Researcher: The target is a bacterial EthD domain-containing protein, with this sequence: MYKLMVLYPHPADPQAFKAYYVNQHLPMARKLDGMLRFDYAFPEPLGDATSPWFCIFQAYFPDQATLLTALQSPTGKALAADVPNYSPNGATLLHAFIQE

The starting design is an 83-residue minibinder: QEKITIKKEVEEKDNQKKYTYYLYDENGKTLAEIIVITEKDKDGKLTKFSMSSFIQYNDNVDAFFKIIIFFIDLLREGQRRLQ

The predicted pose of the binder on its target:
Amino acid sequence: MYKLMVLYPHPADPQAFKAYYVNQHLPMARKLDGMLRFDYAFPEPLGDATSPWFCIFQAYFPDQATLLTALQSPTGKALAADVPNYSPNGATLLHAFIQE
Amino acid sequence: QEKITIKKEVEEKDNQKKYTYYLYDENGKTLAEIIVITEKDKDGKLTKFSMSSFIQYNDNVDAFFKIIIFFIDLLREGQRRLQ
């Protein structure tokens, strides 16, 4: 199994981020072909340190090729183009094989 | 339209090579890092090919997909060599 992680930095307006992300962006993300499932979370700190990440999105695919095809699809392109509408500070993308 | 600068580093140890590609925008800001690891057997045949990356996406959709195409081109070449 292969995953995509998208890590979002802290936005200037966290409530605006959450409202757009949950109500506008994620419904479009559910339409990605080849994606098995996704989850997302808003990290909370352990102890005093603030997480560098405001939101973590994870999407799961059978393999790396299926992920890359999904990113290049019309839906994948639309998702990439939508990011500035809720995360003007951008995003960090990581991808890896899931180890057992 | 978007110019991407690519810097390549190579590390070798025993039968393994590690290539690190650093991709930068026109201002020197990091867009992506791509890591390729290859291994060869005693006869020089490629026995391992793996890739990983991380991508710093902002608002430049064209640059983002140029990075994805570059990644896919590297991956296809490595998979071809494993055969």

Where does it sit?

Modeller: On a site made of target strands, helices and a connecting loop. The binder's fourth strand pairs with a target strand, through backbone hydrogen bonds from binder Ile55 and Tyr57 to target Leu93 and Ala91, while its helix lies against the helical part of the site. All structures and outcomes here are computed predictions, not measurements.

Researcher: How does p.Lys40Thr + p.Gln56Tyr + p.Tyr57Ala compare with the start?

Modeller: It is predicted to bind far worse, with no reliable pose. In the start, binder Gln56 hydrogen-bonds to target Thr92, while binder Tyr57 rests against target Ala80 and Val83 and hydrogen-bonds to the Ala80 backbone. Binder Lys40 has no lasting contact, so the other two substitutions are likelier causes, though this variant cannot separate them.

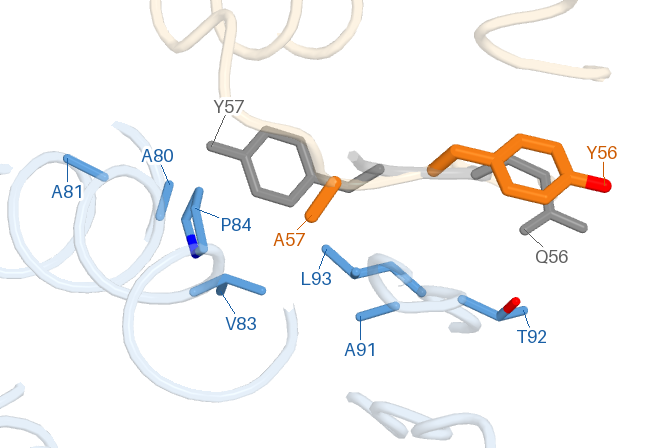
Binder p.Tyr57Ala + p.Gln56Tyr near target Ala80, Val83 and Thr92, with old side chains gray, new ones orange and target residues blue. The close-ups each come from a single predicted structure, whose polar contacts are dashed; the text goes by what most predictions agree on, which may be fewer bonds.

Researcher: What about p.Ser53Tyr, on the fourth strand?

Modeller: That is expected to hurt badly. Binder Ser53 hydrogen-bonds to target His95, and with tyrosine the binder has no dependable placement. The large ring may not fit where serine does.

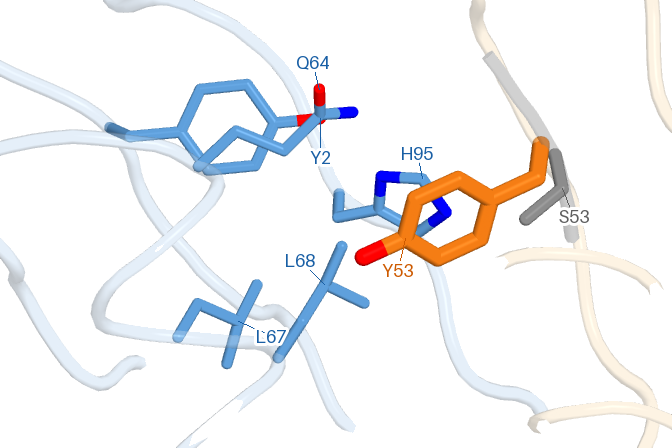
Binder p.Ser53Tyr, overlaid on the earlier pose, near target Gln64, Leu68 and His95.

Researcher: And p.Ser53Phe?

Modeller: It is predicted to be harmful, though less so than tyrosine. Phenylalanine has no hydroxyl to offer target His95, and the pose is again uncertain. Since tyrosine's hydroxyl is no remedy, bulk seems the shared problem.

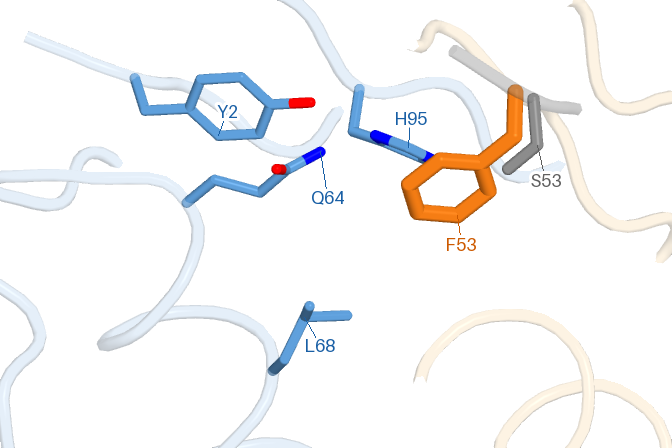
Binder p.Ser53Phe, overlaid on the earlier pose, beside target Tyr2, Gln64 and His95.

Researcher: What does p.Asp59Trp do, in the loop after that strand?

Modeller: The variant is predicted to bind worse. Binder Asp59 lies against target Pro84, whereas tryptophan leaves no convincing arrangement of the complex. This loop may accommodate a large aromatic group poorly.

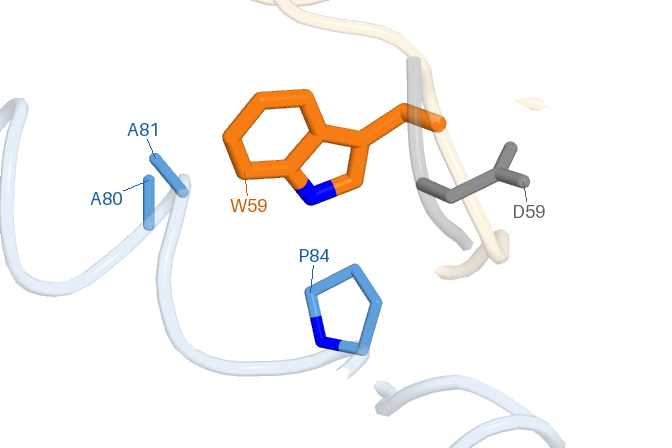
Binder p.Asp59Trp, superimposed on the earlier pose, with target Ala80, Ala81 and Pro84.

Researcher: How does p.Gln56Met fare?

Modeller: It is predicted to be very harmful, so the start remains the running best. Binder Gln56 both touches and hydrogen-bonds to target Thr92. Methionine has similar length but no amide, and yields no trustworthy pose, suggesting that the polar contact matters.

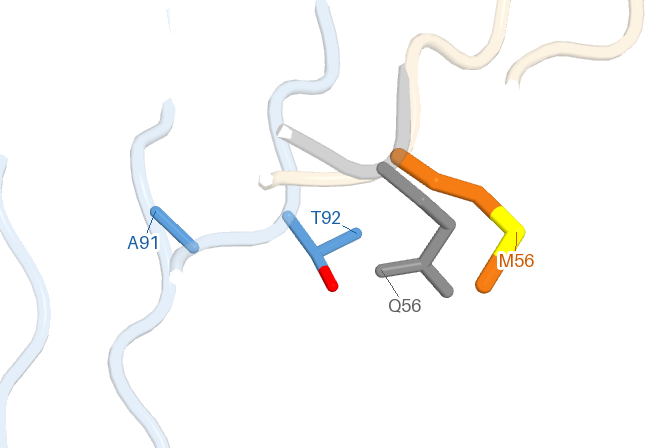
Binder p.Gln56Met, placed on the earlier pose, beside target Ala91 and Thr92.

Researcher: And p.Asp59Asn?

Modeller: This is predicted to bind far better and becomes the running best. Binder Asn59 keeps the contact with target Pro84 and adds hydrogen bonds to the backbone of target Ser87 and Pro88. The likely reason is that asparagine can donate hydrogen bonds to backbone carbonyls, which the similarly sized, negatively charged aspartate cannot.

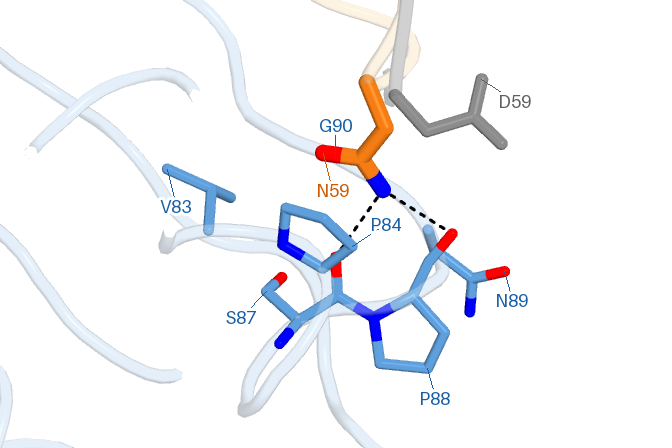
Binder p.Asp59Asn with target Pro84, Ser87 and Pro88.

Researcher: From there, what about p.Asp14Gly + p.Ser53Ala + p.Asn59Gly?

Modeller: Together they are expected to hurt greatly. Binder Gly59 loses both loop hydrogen bonds and only grazes target Pro84. Binder Ala53 gives up serine's side-chain bond to target His95, but touches that residue and bonds to it through the backbone. Binder position 14 makes no steady contact either way. The loss at 59 is a plausible cause, but it is not isolated.

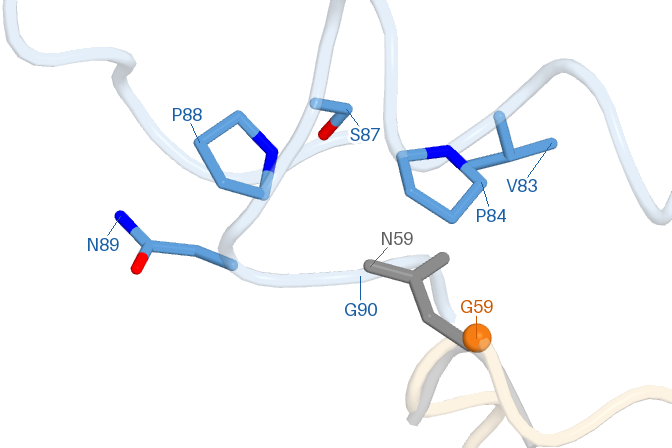
Binder p.Asn59Gly near target Pro84, Ser87 and Pro88.

Researcher: In the binder's helix, what does p.Phe65Met do?

Modeller: It is predicted to be harmless, with no clear gain, and is not carried forward. Binder Phe65 touches target Leu71, Lys77 and Ala80, while methionine retains only Lys77. New contacts may compensate: binder Val61 meets target Lys77, binder Ile68 meets target Leu71, and the backbone of binder Met51 hydrogen-bonds to target Gln64.

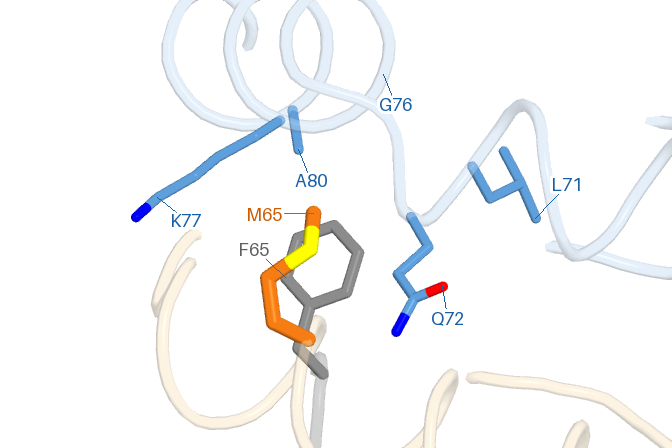
Binder p.Phe65Met with target Leu71, Lys77 and Ala80.

Researcher: How about p.Ser53Arg?

Modeller: That variant is predicted to bind much worse. Serine's hydrogen bond to target His95 gives way to an unresolved pose. Arginine is flexible and charged, yet fares poorly like the aromatic residues, which points to limited room.

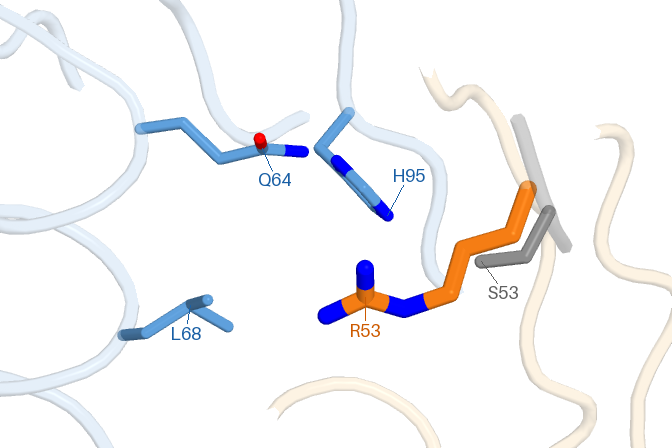
Binder p.Ser53Arg near target Gln64, Leu68 and His95.

Researcher: And p.Asn59Glu?

Modeller: It is expected to hurt severely, and no reliable pose emerges. Glutamate is longer, restores the negative charge, and cannot donate asparagine's hydrogen bonds to the backbone of target Ser87 and Pro88. That fits a preference for a short, neutral donor.

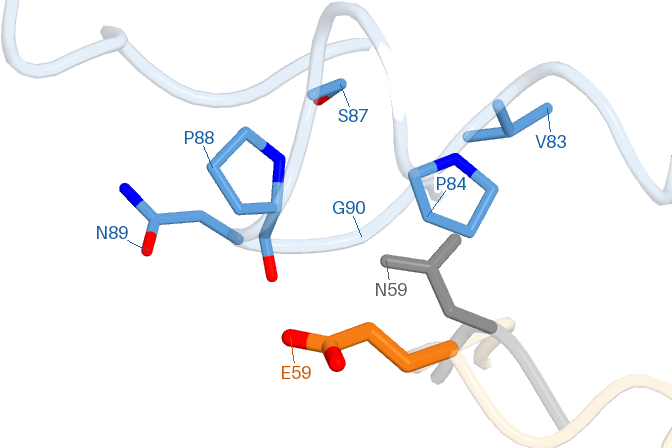
Binder p.Asn59Glu beside target Pro84, Ser87 and Pro88.

Researcher: What happens with p.Phe71Ile, in the helix?

Modeller: The design is predicted to bind worse. Binder Phe71 spans target Leu68 and His95, but isoleucine reaches only Leu68. Its shorter, branched side chain probably covers this patch less well, even though binder Ser53 gains packing against His95.

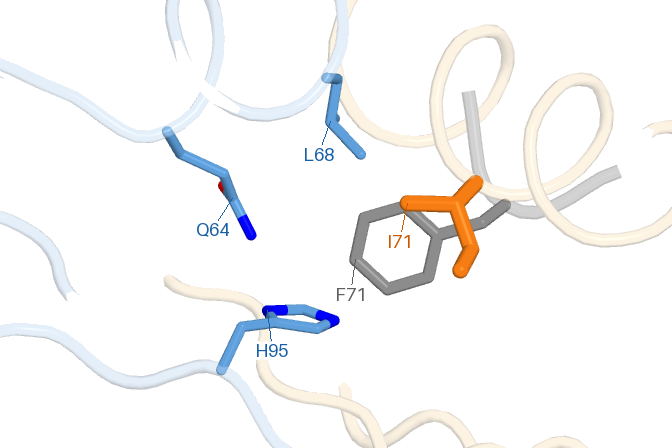
Binder p.Phe71Ile with target Gln64, Leu68 and His95.

Researcher: And next door, p.Ile72Ser?

Modeller: It is predicted to be about neutral, and the running best stands. Binder Ile72 rests on target Leu68, while serine only brushes target Leu68 and Gln72. This hydrophobic contact appears dispensable.

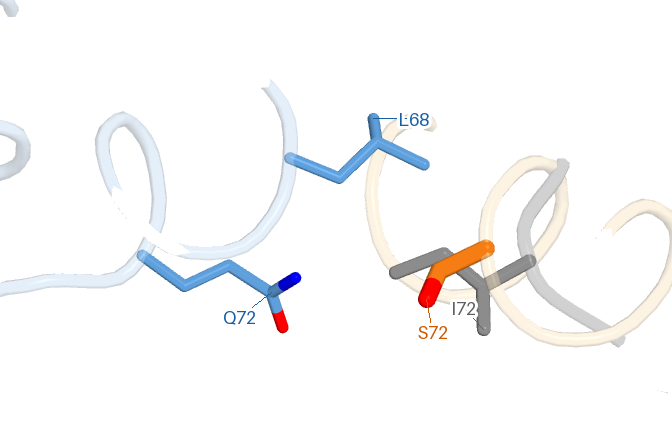
Binder p.Ile72Ser near target Leu68 and Gln72.

Researcher: Back on the fourth strand, what about p.Phe54Leu?

Modeller: That is expected to help, and it joins Asn59 in the running best. Binder Phe54 contacts target Leu94, whereas leucine contacts both Thr92 and Leu94. Those side chains project from the same face of the target strand, and leucine may nestle between them better than a flat ring does.

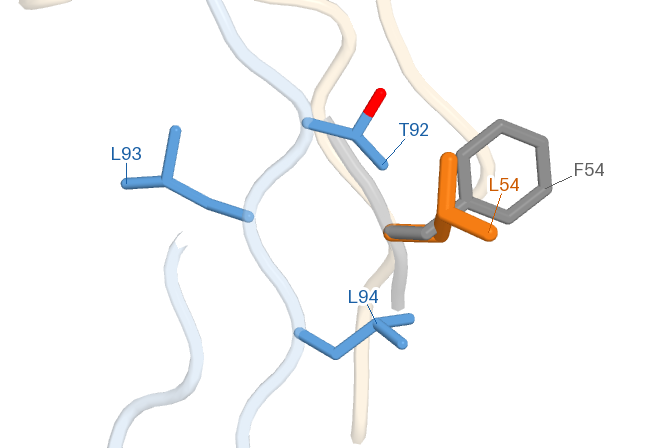
Binder p.Phe54Leu alongside target Thr92, Leu93 and Leu94.

Researcher: How does p.Phe64Ala compare with that design?

Modeller: It is predicted to be harmful. Binder Phe64 reaches from the helix to target Leu93, but alanine makes no lasting contact, and binder Phe65 also loses touch with target Ala80. Removing the ring probably leaves a gap in the hydrophobic packing.

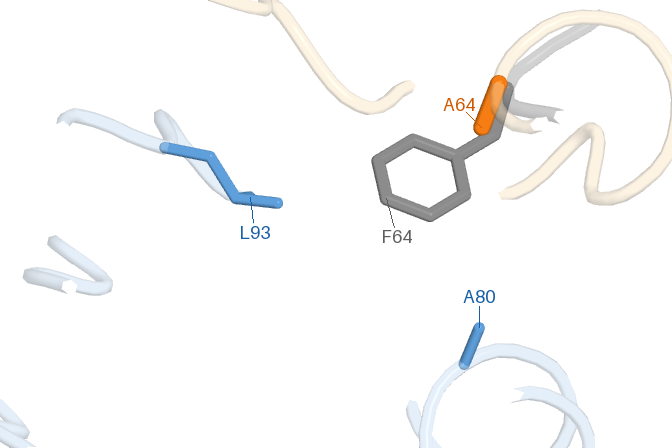
Binder p.Phe64Ala with target Ala80 and Leu93.

Researcher: What about p.Tyr57Glu?

Modeller: With it, the design is predicted to bind far worse. Binder Tyr57 pairs its backbone with target Ala91, covers target Ala80 and Val83, and hydrogen-bonds to the Ala80 backbone. Glutamate gives no credible pose, perhaps because its carboxylate suits neither that nonpolar surface nor a backbone carbonyl.

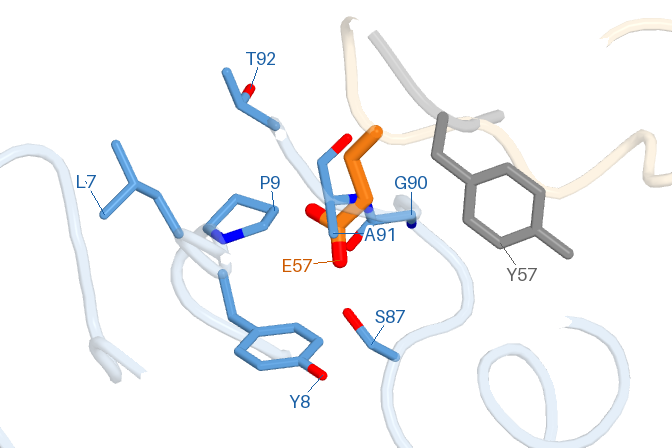
Binder p.Tyr57Glu, overlaid on the earlier pose, near target Ser87, Gly90 and Ala91.

Researcher: And p.Leu75Pro?

Modeller: This substitution is expected to hurt. Binder Leu75 only skims target Gln64 and Leu68, and proline has no steady contact. So small a loss explains little. Proline lacks a backbone amide hydrogen and may instead distort the binder's helix.

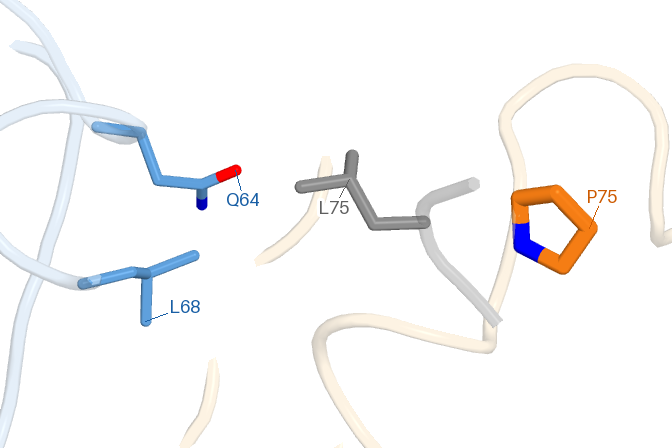
Binder p.Leu75Pro near target Gln64 and Leu68.

Researcher: How does p.Thr30Leu + p.Ile69Gln + p.Phe71Met fare?

Modeller: The combination is predicted to be helpful and becomes the running best. Binder Gln69 hydrogen-bonds to target Gln72, which isoleucine hardly reaches. Binder Met71 loses phenylalanine's contact with target Gln64 but keeps Leu68 and His95. Binder loop position 30 has no steady contact before or after. Elsewhere, binder Met51, Ser53 and Phe65 gain packing against target Gln64, His95 and Gln72, respectively. The new hydrogen bond may contribute, but no single substitution can take the credit.

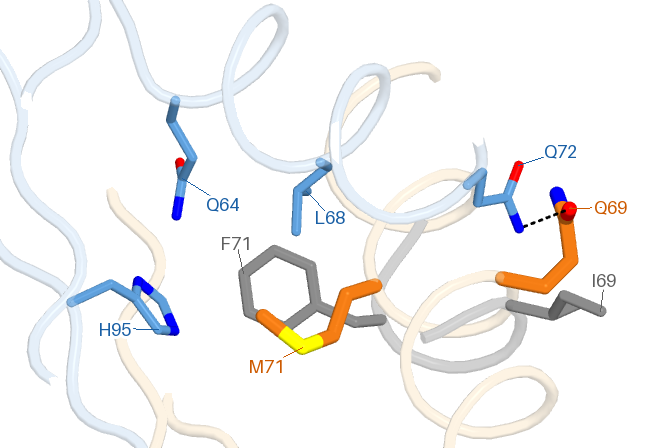
Binder p.Phe71Met + p.Ile69Gln with target Gln64, Leu68, Gln72 and His95.

Researcher: Which design is best overall?

Modeller: The one carrying p.Thr30Leu + p.Phe54Leu + p.Asp59Asn + p.Ile69Gln + p.Phe71Met, which is predicted to bind far better than the start, with a confidently modelled interface. Its sequence is: QEKITIKKEVEEKDNQKKYTYYLYDENGKLLAEIIVITEKDKDGKLTKFSMSSLIQYNNNVDAFFKIIQFMIDLLREGQRRLQ

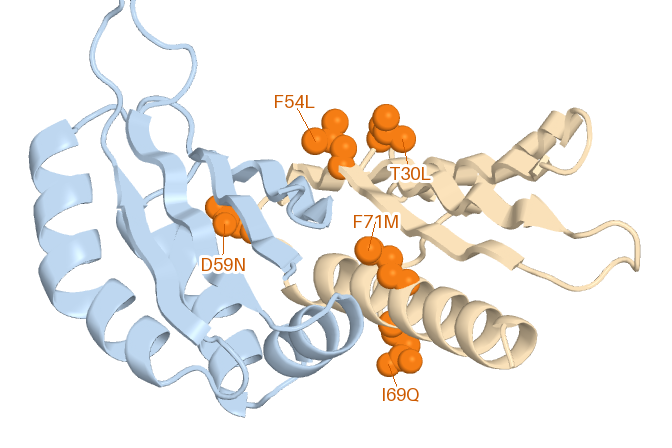
The whole final complex, with the target pale blue, the binder pale orange and side chains that differ from the start as orange spheres.

Researcher: So what does this target want from a binder?

Modeller: The predictions favor a binder strand paired with target Ala91 and Leu93. Along it, they favor a small serine at 53 beside target His95, leucine at 54 against target Thr92 and Leu94, a polar glutamine at 56 for target Thr92, and tyrosine at 57 over target Ala80 and Val83. In the following loop, asparagine at 59 gives the clearest predicted gain, probably by donating hydrogen bonds to the backbone of target Ser87 and Pro88.

On the binder's helix, they favor a large hydrophobic residue at 64 against target Leu93, and phenylalanine or methionine at 71, long enough to span target Leu68 and His95. Glutamine at 69 may suit target Gln72, though the evidence comes only from a combination. Binder positions 65 and 72 tolerate methionine and serine, respectively. The predictions argue against bulk at binder position 53, losing the amide at 56, replacing the ring at 57 or 64, acidic or bulky residues at 59, isoleucine at 71, and proline in the helix at 75.